# A nanobody against a bacterial CENP-V/GFA domain

A phenylalanine on a strand of the target, a bacterial CENP-V/GFA domain-containing protein, lay where the starting nanobody's CDR1 and CDR3 came together. Around it were other hydrophobic side chains, with charged residues toward the edges of the site. All structures here were predicted, and every effect on binding was computed from a model's assessment of the interface rather than measured.

Target sequence: MSIKKGSCLCGEVHFEVEGDFESFFLCHCGRCRKDTGSSHAANLFSSSATLRWLTGQDKVKVFTLPSTLHTKSFCSVCGSALPNIQMEGDLLVVPAGSLDSELFFKPNAHINISGKAEWDQDFETLPKIDNDPVNA

Starting nanobody: DVQLVESGGGLVQPGGSLRLSCAASGFTSSIFLMGWFRQAPGKEREFIGSILISVGETFYAVSEKGRFTISRDNSKNTLYLQMNSLRPEDTAVYYCAAFDFSERGYRRYWGQGTLVTVSS

Predicted structure:
């Protein structure tokens, strides 16, 4: 059994996930894009792993979009995405970017690609700059 | 109506092999991941592995050491779990699962399970 650790941007929330992830998807649907403000949401999924909040659980907020099952958890202090439990405890969803531990588990697939933004193209062909352009 | 029916469980001696089947029906286009789990008495449910239905790519739990193989028969919409070199600690109820990743939300479906007993 592996243990993965994670945290929010501001450091107020820390958590652990013990167990295996069953899938890792990059979801391009419109709701995932709105949720993240990005081209896709990168989420890991498990119906067997256990989430444990180490610190700051009282700062975790959960939102479910009305009339849907779309759910997000986030730090109430900094807004960064955090794990959530759906389906009455039967599905753990972990934003990949919230993990601090090395994952050693690459994405299985892009999903819901009909929802891609028009600018979500050819990312791998863009110039790759090692430093932040604003600070360079 | 999504239905998953496992079969093929039974009693097997240590070192033996067993092949489990999961007959699937009622799938929508947003169901593209299936998997196998198990739960031993008094233990939490354990992930074994999963498969992307359309492309056939498999993924196994980190703890899995290569004794189990997942495959699928697209013509019969049937998922298989081939288990080799079985040990007494593999005794558990084995569950088939399907995952729906639609834009409307995530859903998961379970079969009723099939018992595998590894004993001499």
């Amino acid at each position: 059994m592996s243990i993965k650790k994670g945290s929010c941007l501001c450091g107020e929330v820390h958590f652990e996930v013990e167990g295996d992830f069953e899938s890792f998807f990059l979801c391009h649907c419109g709701r995932c894009r709105k949720d993240t403000g990005s081209s896709h949401a990168a989420n890991l999924f498990s119906s067997s792993a256990t989430l444990r909040w180490l610190t700051g659980q009282d700062k975790v907020k959960v939102f479910t979009l009305p009339s849907t099952l779309h759910t997000k958890s986030f730090c109430s202090v900094c807004g960064s995405a955090l794990p959530n439990i759906q389906m009455e405890g039967d599905l753990l969803v972990v934003p990949a970017g919230s993990l601090d531990s090395e994952l050693f588990f690459k994405p299985n697939a892009h999903i819901n690609i009909s929802g891609k933004a028009e600018w979500d193209q050819d990312f791998e062909t863009l110039p790759k700059i090692d430093n932040d352009p604003v600070n360079a | 109506d999504v239905q998953l029916v496992e079969s093929g469980g039974g009693l097997v001696q240590p070192g033996g092999s067993l092949r489990l089947s999961c007959a699937a029906s009622g799938f929508t286009s947003s169901i593209f991941l299936m998997g196998w789990f198990r739960q031993a008495p008094g233990k939490e449910r354990e992930f074994i592995g999963s498969i992307l239905i359309s492309v056939g790519e498999t993924f196994y739990a980190v703890s899995e050491k290569g004794r189990f193989t997942i495959s699928r028969d697209n013509s019969k919409n049937t998922l298989y779990l081939q288990m080799n070199s079985l040990r007494p600690e593999d005794t558990a109820v084995y569950y088939c699962a399907a995952f729906d990743f639609s834009e409307r939300g995530y859903r998961r479906y379970w079969g009723q399970g099939t018992l595998v007993t590894v004993s001499s």

Numbering runs sequentially along each chain, not by an antibody scheme. Each swap was made on the best design up to that point, called the working design.

## CDR3 and its neighbours

The first design combined F32A in CDR1 with R104D in CDR3. Binder F32 had rested on target I111, and R104 had shared a backbone hydrogen bond with target L69. The variant behaved as an improved binder in the prediction and became the working design. A32 made no lasting contact, while D104 kept the backbone bond and gained a salt bridge to target R31. Removing a positive charge near R31 may have helped, but neither swap was tested alone.

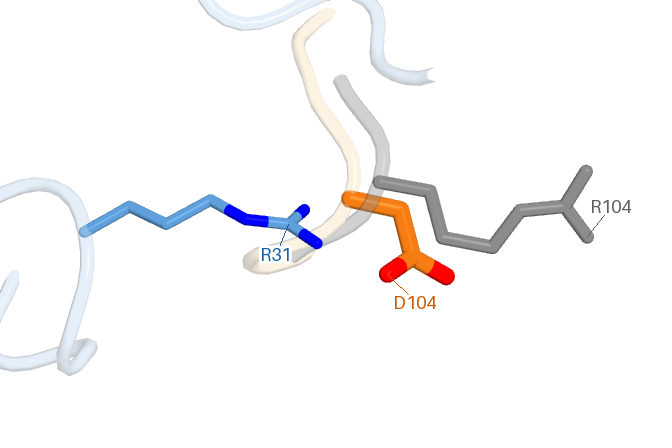
R104D beside target R31, with the old side chain gray, the new one orange and the target blue. These views use one predicted model apiece and draw its polar contacts as dashes; a bond that most other predictions lack is treated as absent in the text.

D104N replaced the aspartate paired with target R31 with its neutral amide. Honestly, the modelled mutant looked like a wash, and D104 stayed. The salt bridge vanished while the backbone bond to target L69 held, suggesting that the charge pair itself contributed little.

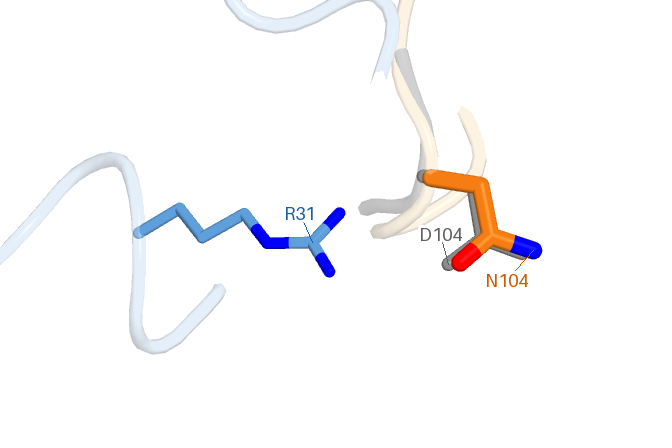
D104N beside target R31.

F99L and F101K came together. Binder F99 had touched target L91, while F101 had lain against target F25, F45 and I111 and bonded through its backbone to N112. The substitutions reduced predicted affinity and were dropped. L99 reached target F45 and L91, but K101 kept only I111. A charge beside hydrophobic surface or the missing ring at 99 could have been responsible.

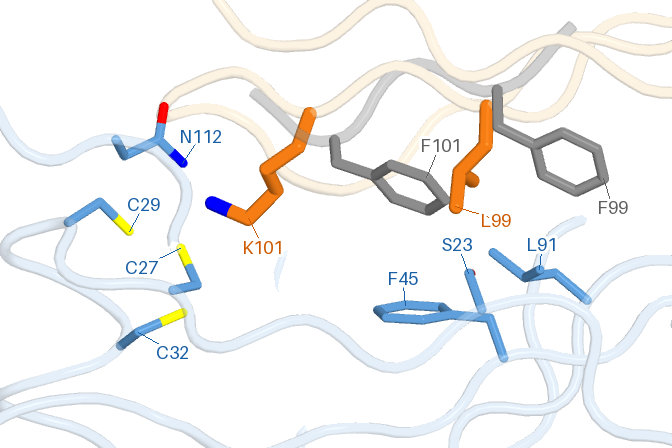
F99L and F101K with target residues including F45, L91 and N112.

Y106K replaced a tyrosine that hydrogen-bonded to target N43 and covered F45, L91 and V93. Next to the working design, this variant was predicted to bind worse. Of those partners lysine retained only F45, probably because a flexible, charged chain covers a hydrophobic patch less well than a ring.

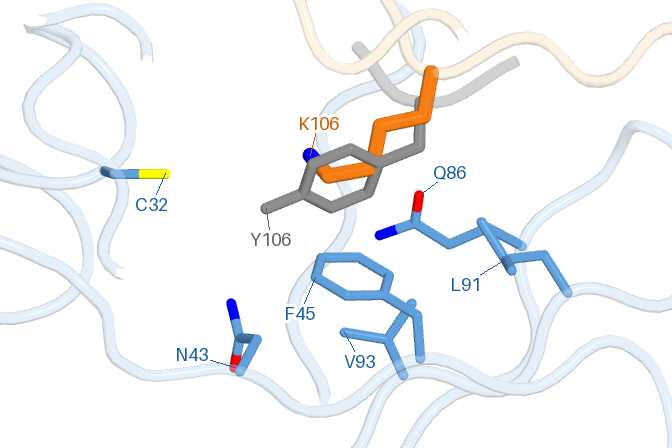
Y106K with target N43, F45, L91 and V93.

R107I changed an arginine that leaned on target L69. In the model, the variant behaved as an equivalent binder and was not kept. Isoleucine met the same leucine, so hydrocarbon contact seemed sufficient there.

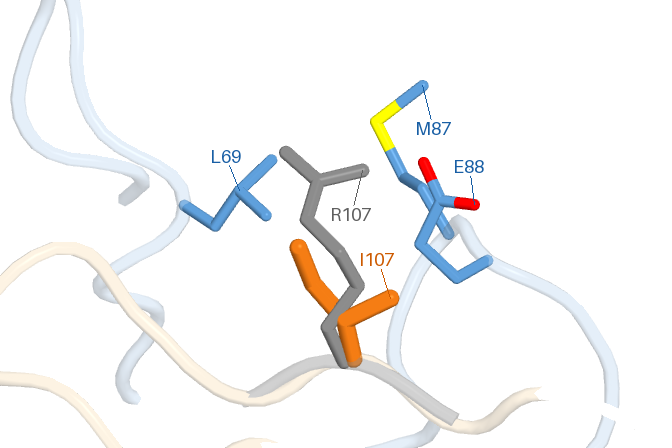
R107I near target L69, M87 and E88.

## The strand face around target F25

L33Y, in CDR1, enlarged a leucine that sat against target F25. The mutant looked like no real change in the prediction, so L33 remained. Tyrosine kept F25 and added packing and a hydrogen bond with target S23. That bond may only have repaid the cost of displacing water.

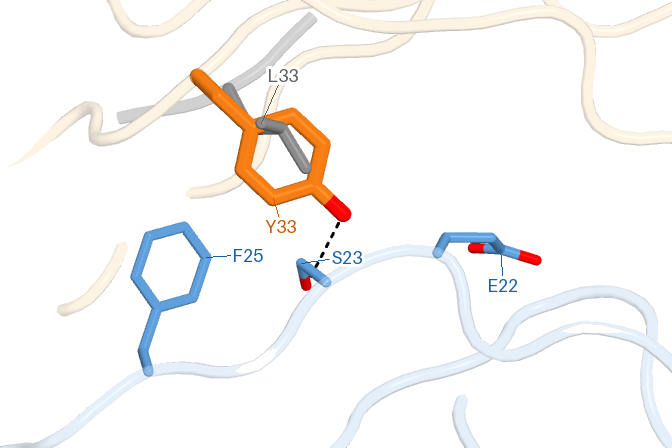
L33Y with target E22, S23 and F25.

F59L, in CDR2, removed a ring that touched target E22, S23, F105 and N108. The substitution was neutral for predicted affinity and was set aside. Leucine reached only F105, which suggested that the ring's other contacts were worth little.

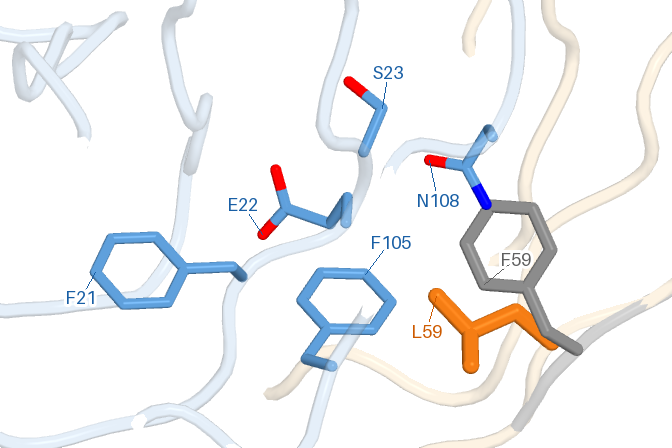
F59L with target E22, S23, F105 and N108.

F101A cut the CDR3 ring lying on target F25, F45 and I111 down to a methyl group. Compared with the working design, the variant was predicted to bind better, and it was carried forward. A101 lost that packing but kept its backbone bond to target N112. Elsewhere, binder D104 gained a backbone bond with target H70, binder R107 a salt bridge with target E88, and binder R108 contact with target G89. The smaller residue may have let the whole loop settle more favorably.

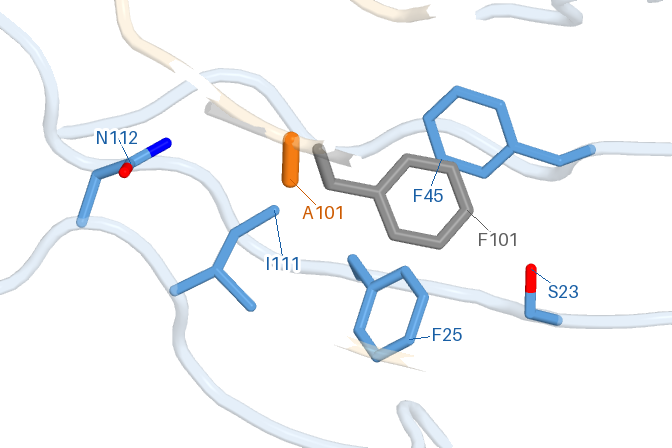
F101A with target F25, F45, I111 and N112.

F99Y added a hydroxyl to the binder ring that now nestled among target F25, F45 and L91. The variant behaved as a severely compromised binder in the model. Tyrosine kept F25 and F45 but lost L91, and binder contacts with target E88 and G89 also went. The hydroxyl probably fitted poorly in this nonpolar spot and shifted the loop.

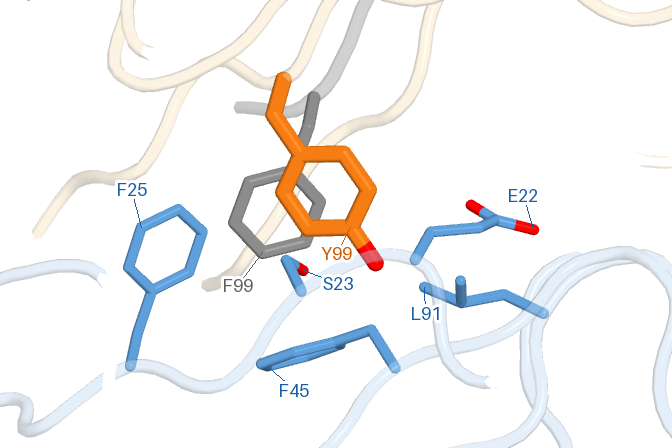
F99Y among target F25, F45 and L91.

F99I put a branched aliphatic chain in place of that same ring. Frankly, the modelled mutant looked like a step backward, and F99 stayed. Isoleucine touched target E22 and F45 but missed F25 and L91, and binder A101 lost its bond to target N112. Spanning the patch apparently took phenylalanine's reach and flat shape.

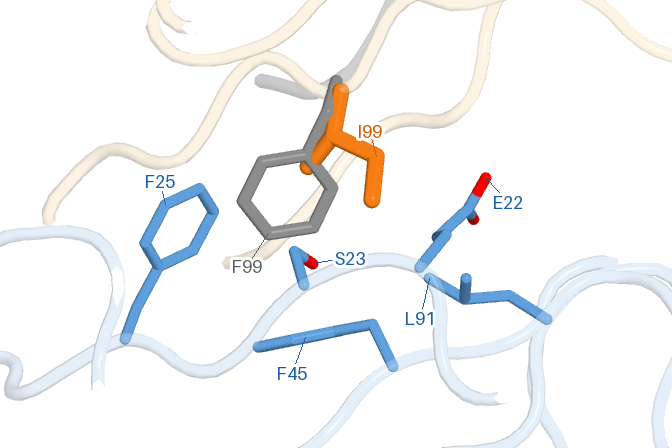
F99I with target E22, F25, F45 and L91.

L52S made a CDR2 residue that rested on target F25 small and polar. The substitution sharply reduced predicted affinity. Serine found no stable partner, and CDR3 contacts with target H70, E88 and G89 disappeared too. The leucine may both cover F25 and help hold the nanobody's orientation.

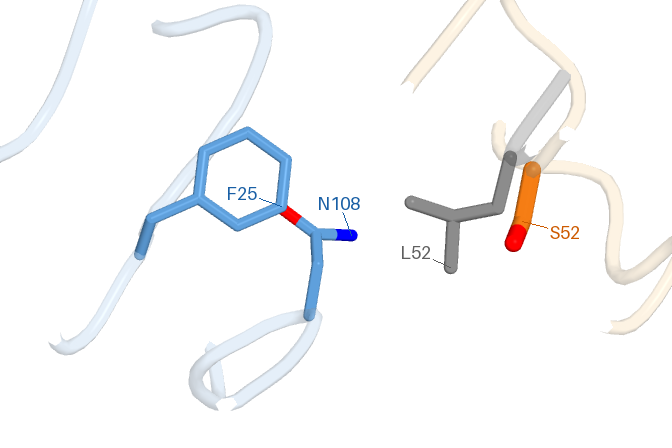
L52S with target F25 and N108.

## Around target E22 and N108

F59N exchanged a binder ring that by then touched only target N108. Set beside the working design, the variant was expected to bind about equally well, and it was not adopted. Asparagine hydrogen-bonded to the backbone of target E22. As with leucine, the position seemed tolerant of quite different chemistry.

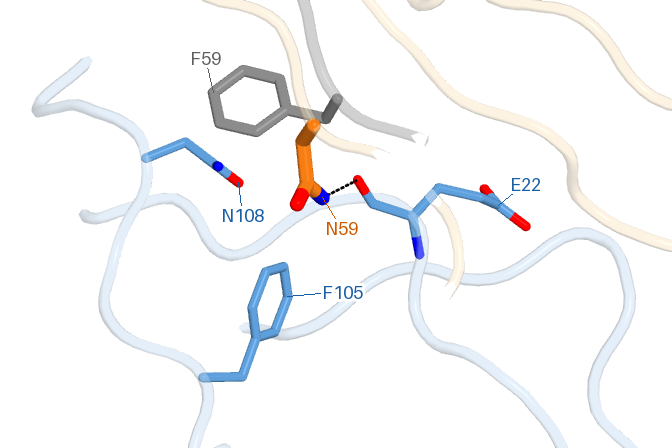
F59N with target E22, F105 and N108.

G105A and R108K were paired in CDR3. Binder G105 had only grazed target L69 and H70, while R108 had formed a salt bridge with target E22, a hydrogen bond to S47 and contacts with G89 and L91. The variant behaved as a weaker binder in the prediction. K108 kept the polar links but lost G89 and L91. A105 pressed on target L69, and neighbouring binder D104 lost its backbone bonds to L69 and H70. Either a disturbed turn or the lost arginine packing could explain the result.

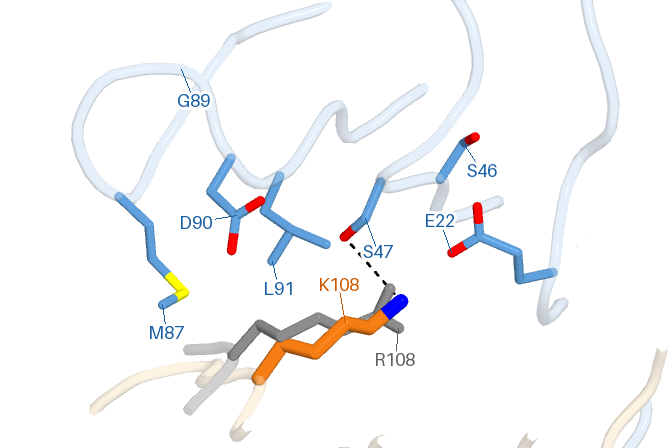
R108K with target E22, S47, G89 and L91.

S50K lengthened a CDR2 serine that was hardly in contact with target E22. The mutant looked like a setback in the model, even though lysine hydrogen-bonded to the E22 backbone and to target N108. The new contacts did not explain this, though confining a long, charged chain may have carried a cost.

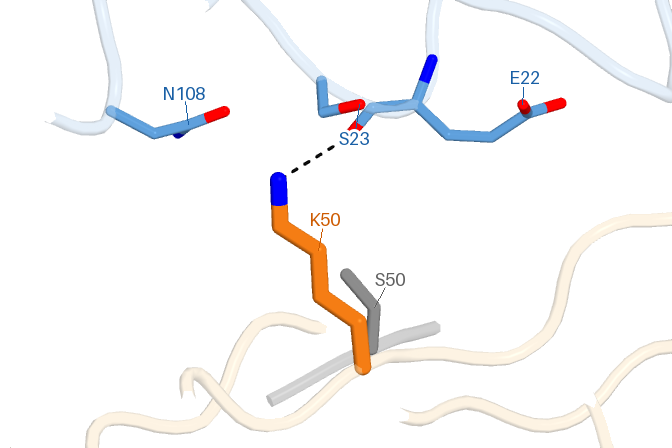
S50K with target E22, S23 and N108.

L52V shortened the binder leucine on target F25 while keeping it hydrophobic. The substitution lowered computed affinity, so L52 stayed. Valine touched target N108 instead of F25. Together with the larger loss for serine, this suggested that both nonpolar character and reach mattered.

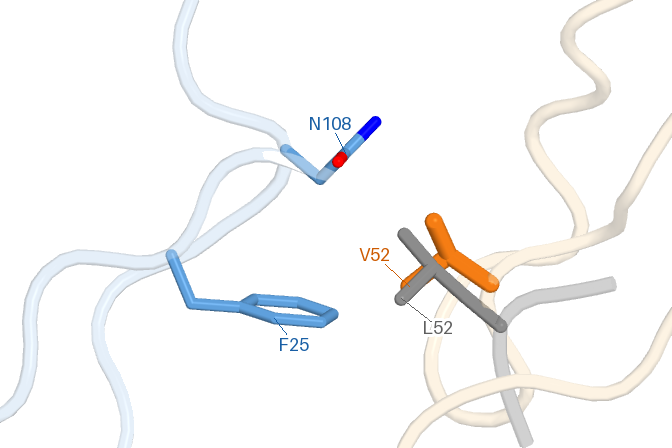
L52V with target F25 and N108.

S50H placed an imidazole where the binder serine had just brushed target E22. Against the working design, this variant was predicted to bind better, and it was kept. Histidine hydrogen-bonded to the E22 backbone. Lysine had done that too, so the bond alone was no explanation; a compact, largely neutral ring may have suited the space better.

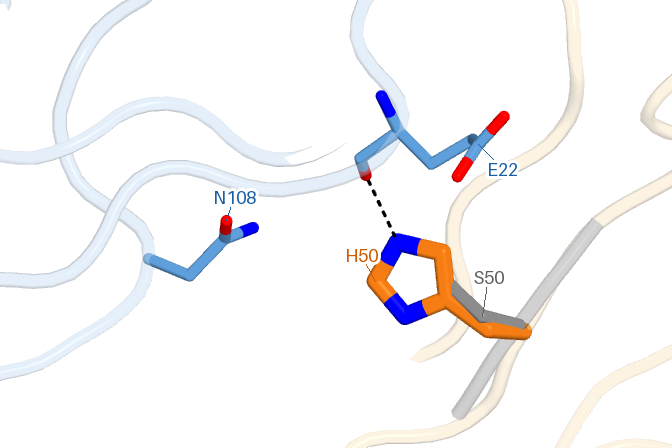
S50H with target E22 and N108.

R108L removed the binder arginine that engaged target E22, S47, G89 and L91. The variant behaved as a poorer binder in the model and was dropped. Leucine only skimmed target S47, M87 and D90, presumably lacking both the length and the charge to take arginine's place.

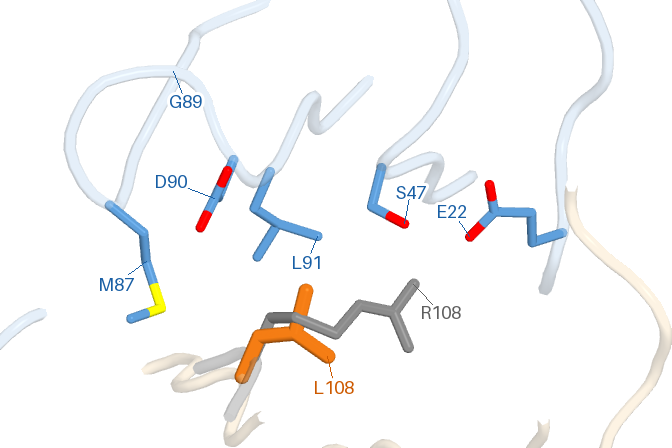
R108L with target E22, S47, M87, G89, D90 and L91.

## The whole interface

The best design overall carried F32A, S50H, F101A and R104D. It was predicted to bind far better than the start, with a confidently modelled interface.

Final nanobody: DVQLVESGGGLVQPGGSLRLSCAASGFTSSIALMGWFRQAPGKEREFIGHILISVGETFYAVSEKGRFTISRDNSKNTLYLQMNSLRPEDTAVYYCAAFDASEDGYRRYWGQGTLVTVSS

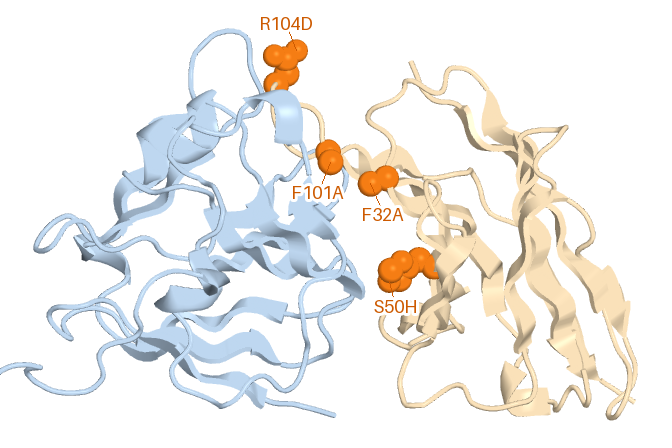
The final complex, with the target pale blue, the binder pale orange and the side chains that differ from the start as orange spheres.

The predictions favored well-fitted hydrophobic cover for target F25, F45 and L91: phenylalanine at binder position 99, leucine at 52 and tyrosine at 106. Around target E22, they favored histidine at binder position 50 and arginine at 108. They also preferred alanine to phenylalanine at 101, in a CDR3 that bonded through its backbone to target L69, H70 and N112. Aspartate or asparagine served at binder position 104, while alanine at 32 and glycine at 105 were supported only by paired swaps. Binder positions 33, 59 and 107 tolerated the alternatives tried.

The changes to avoid, by these predictions, were a hydroxyl or a branched chain at 99, a shorter residue at 52, lysine at 50 or 106, and leucine at 108. On this surface, the fit of a side chain appeared to matter more than simply adding a hydrogen bond.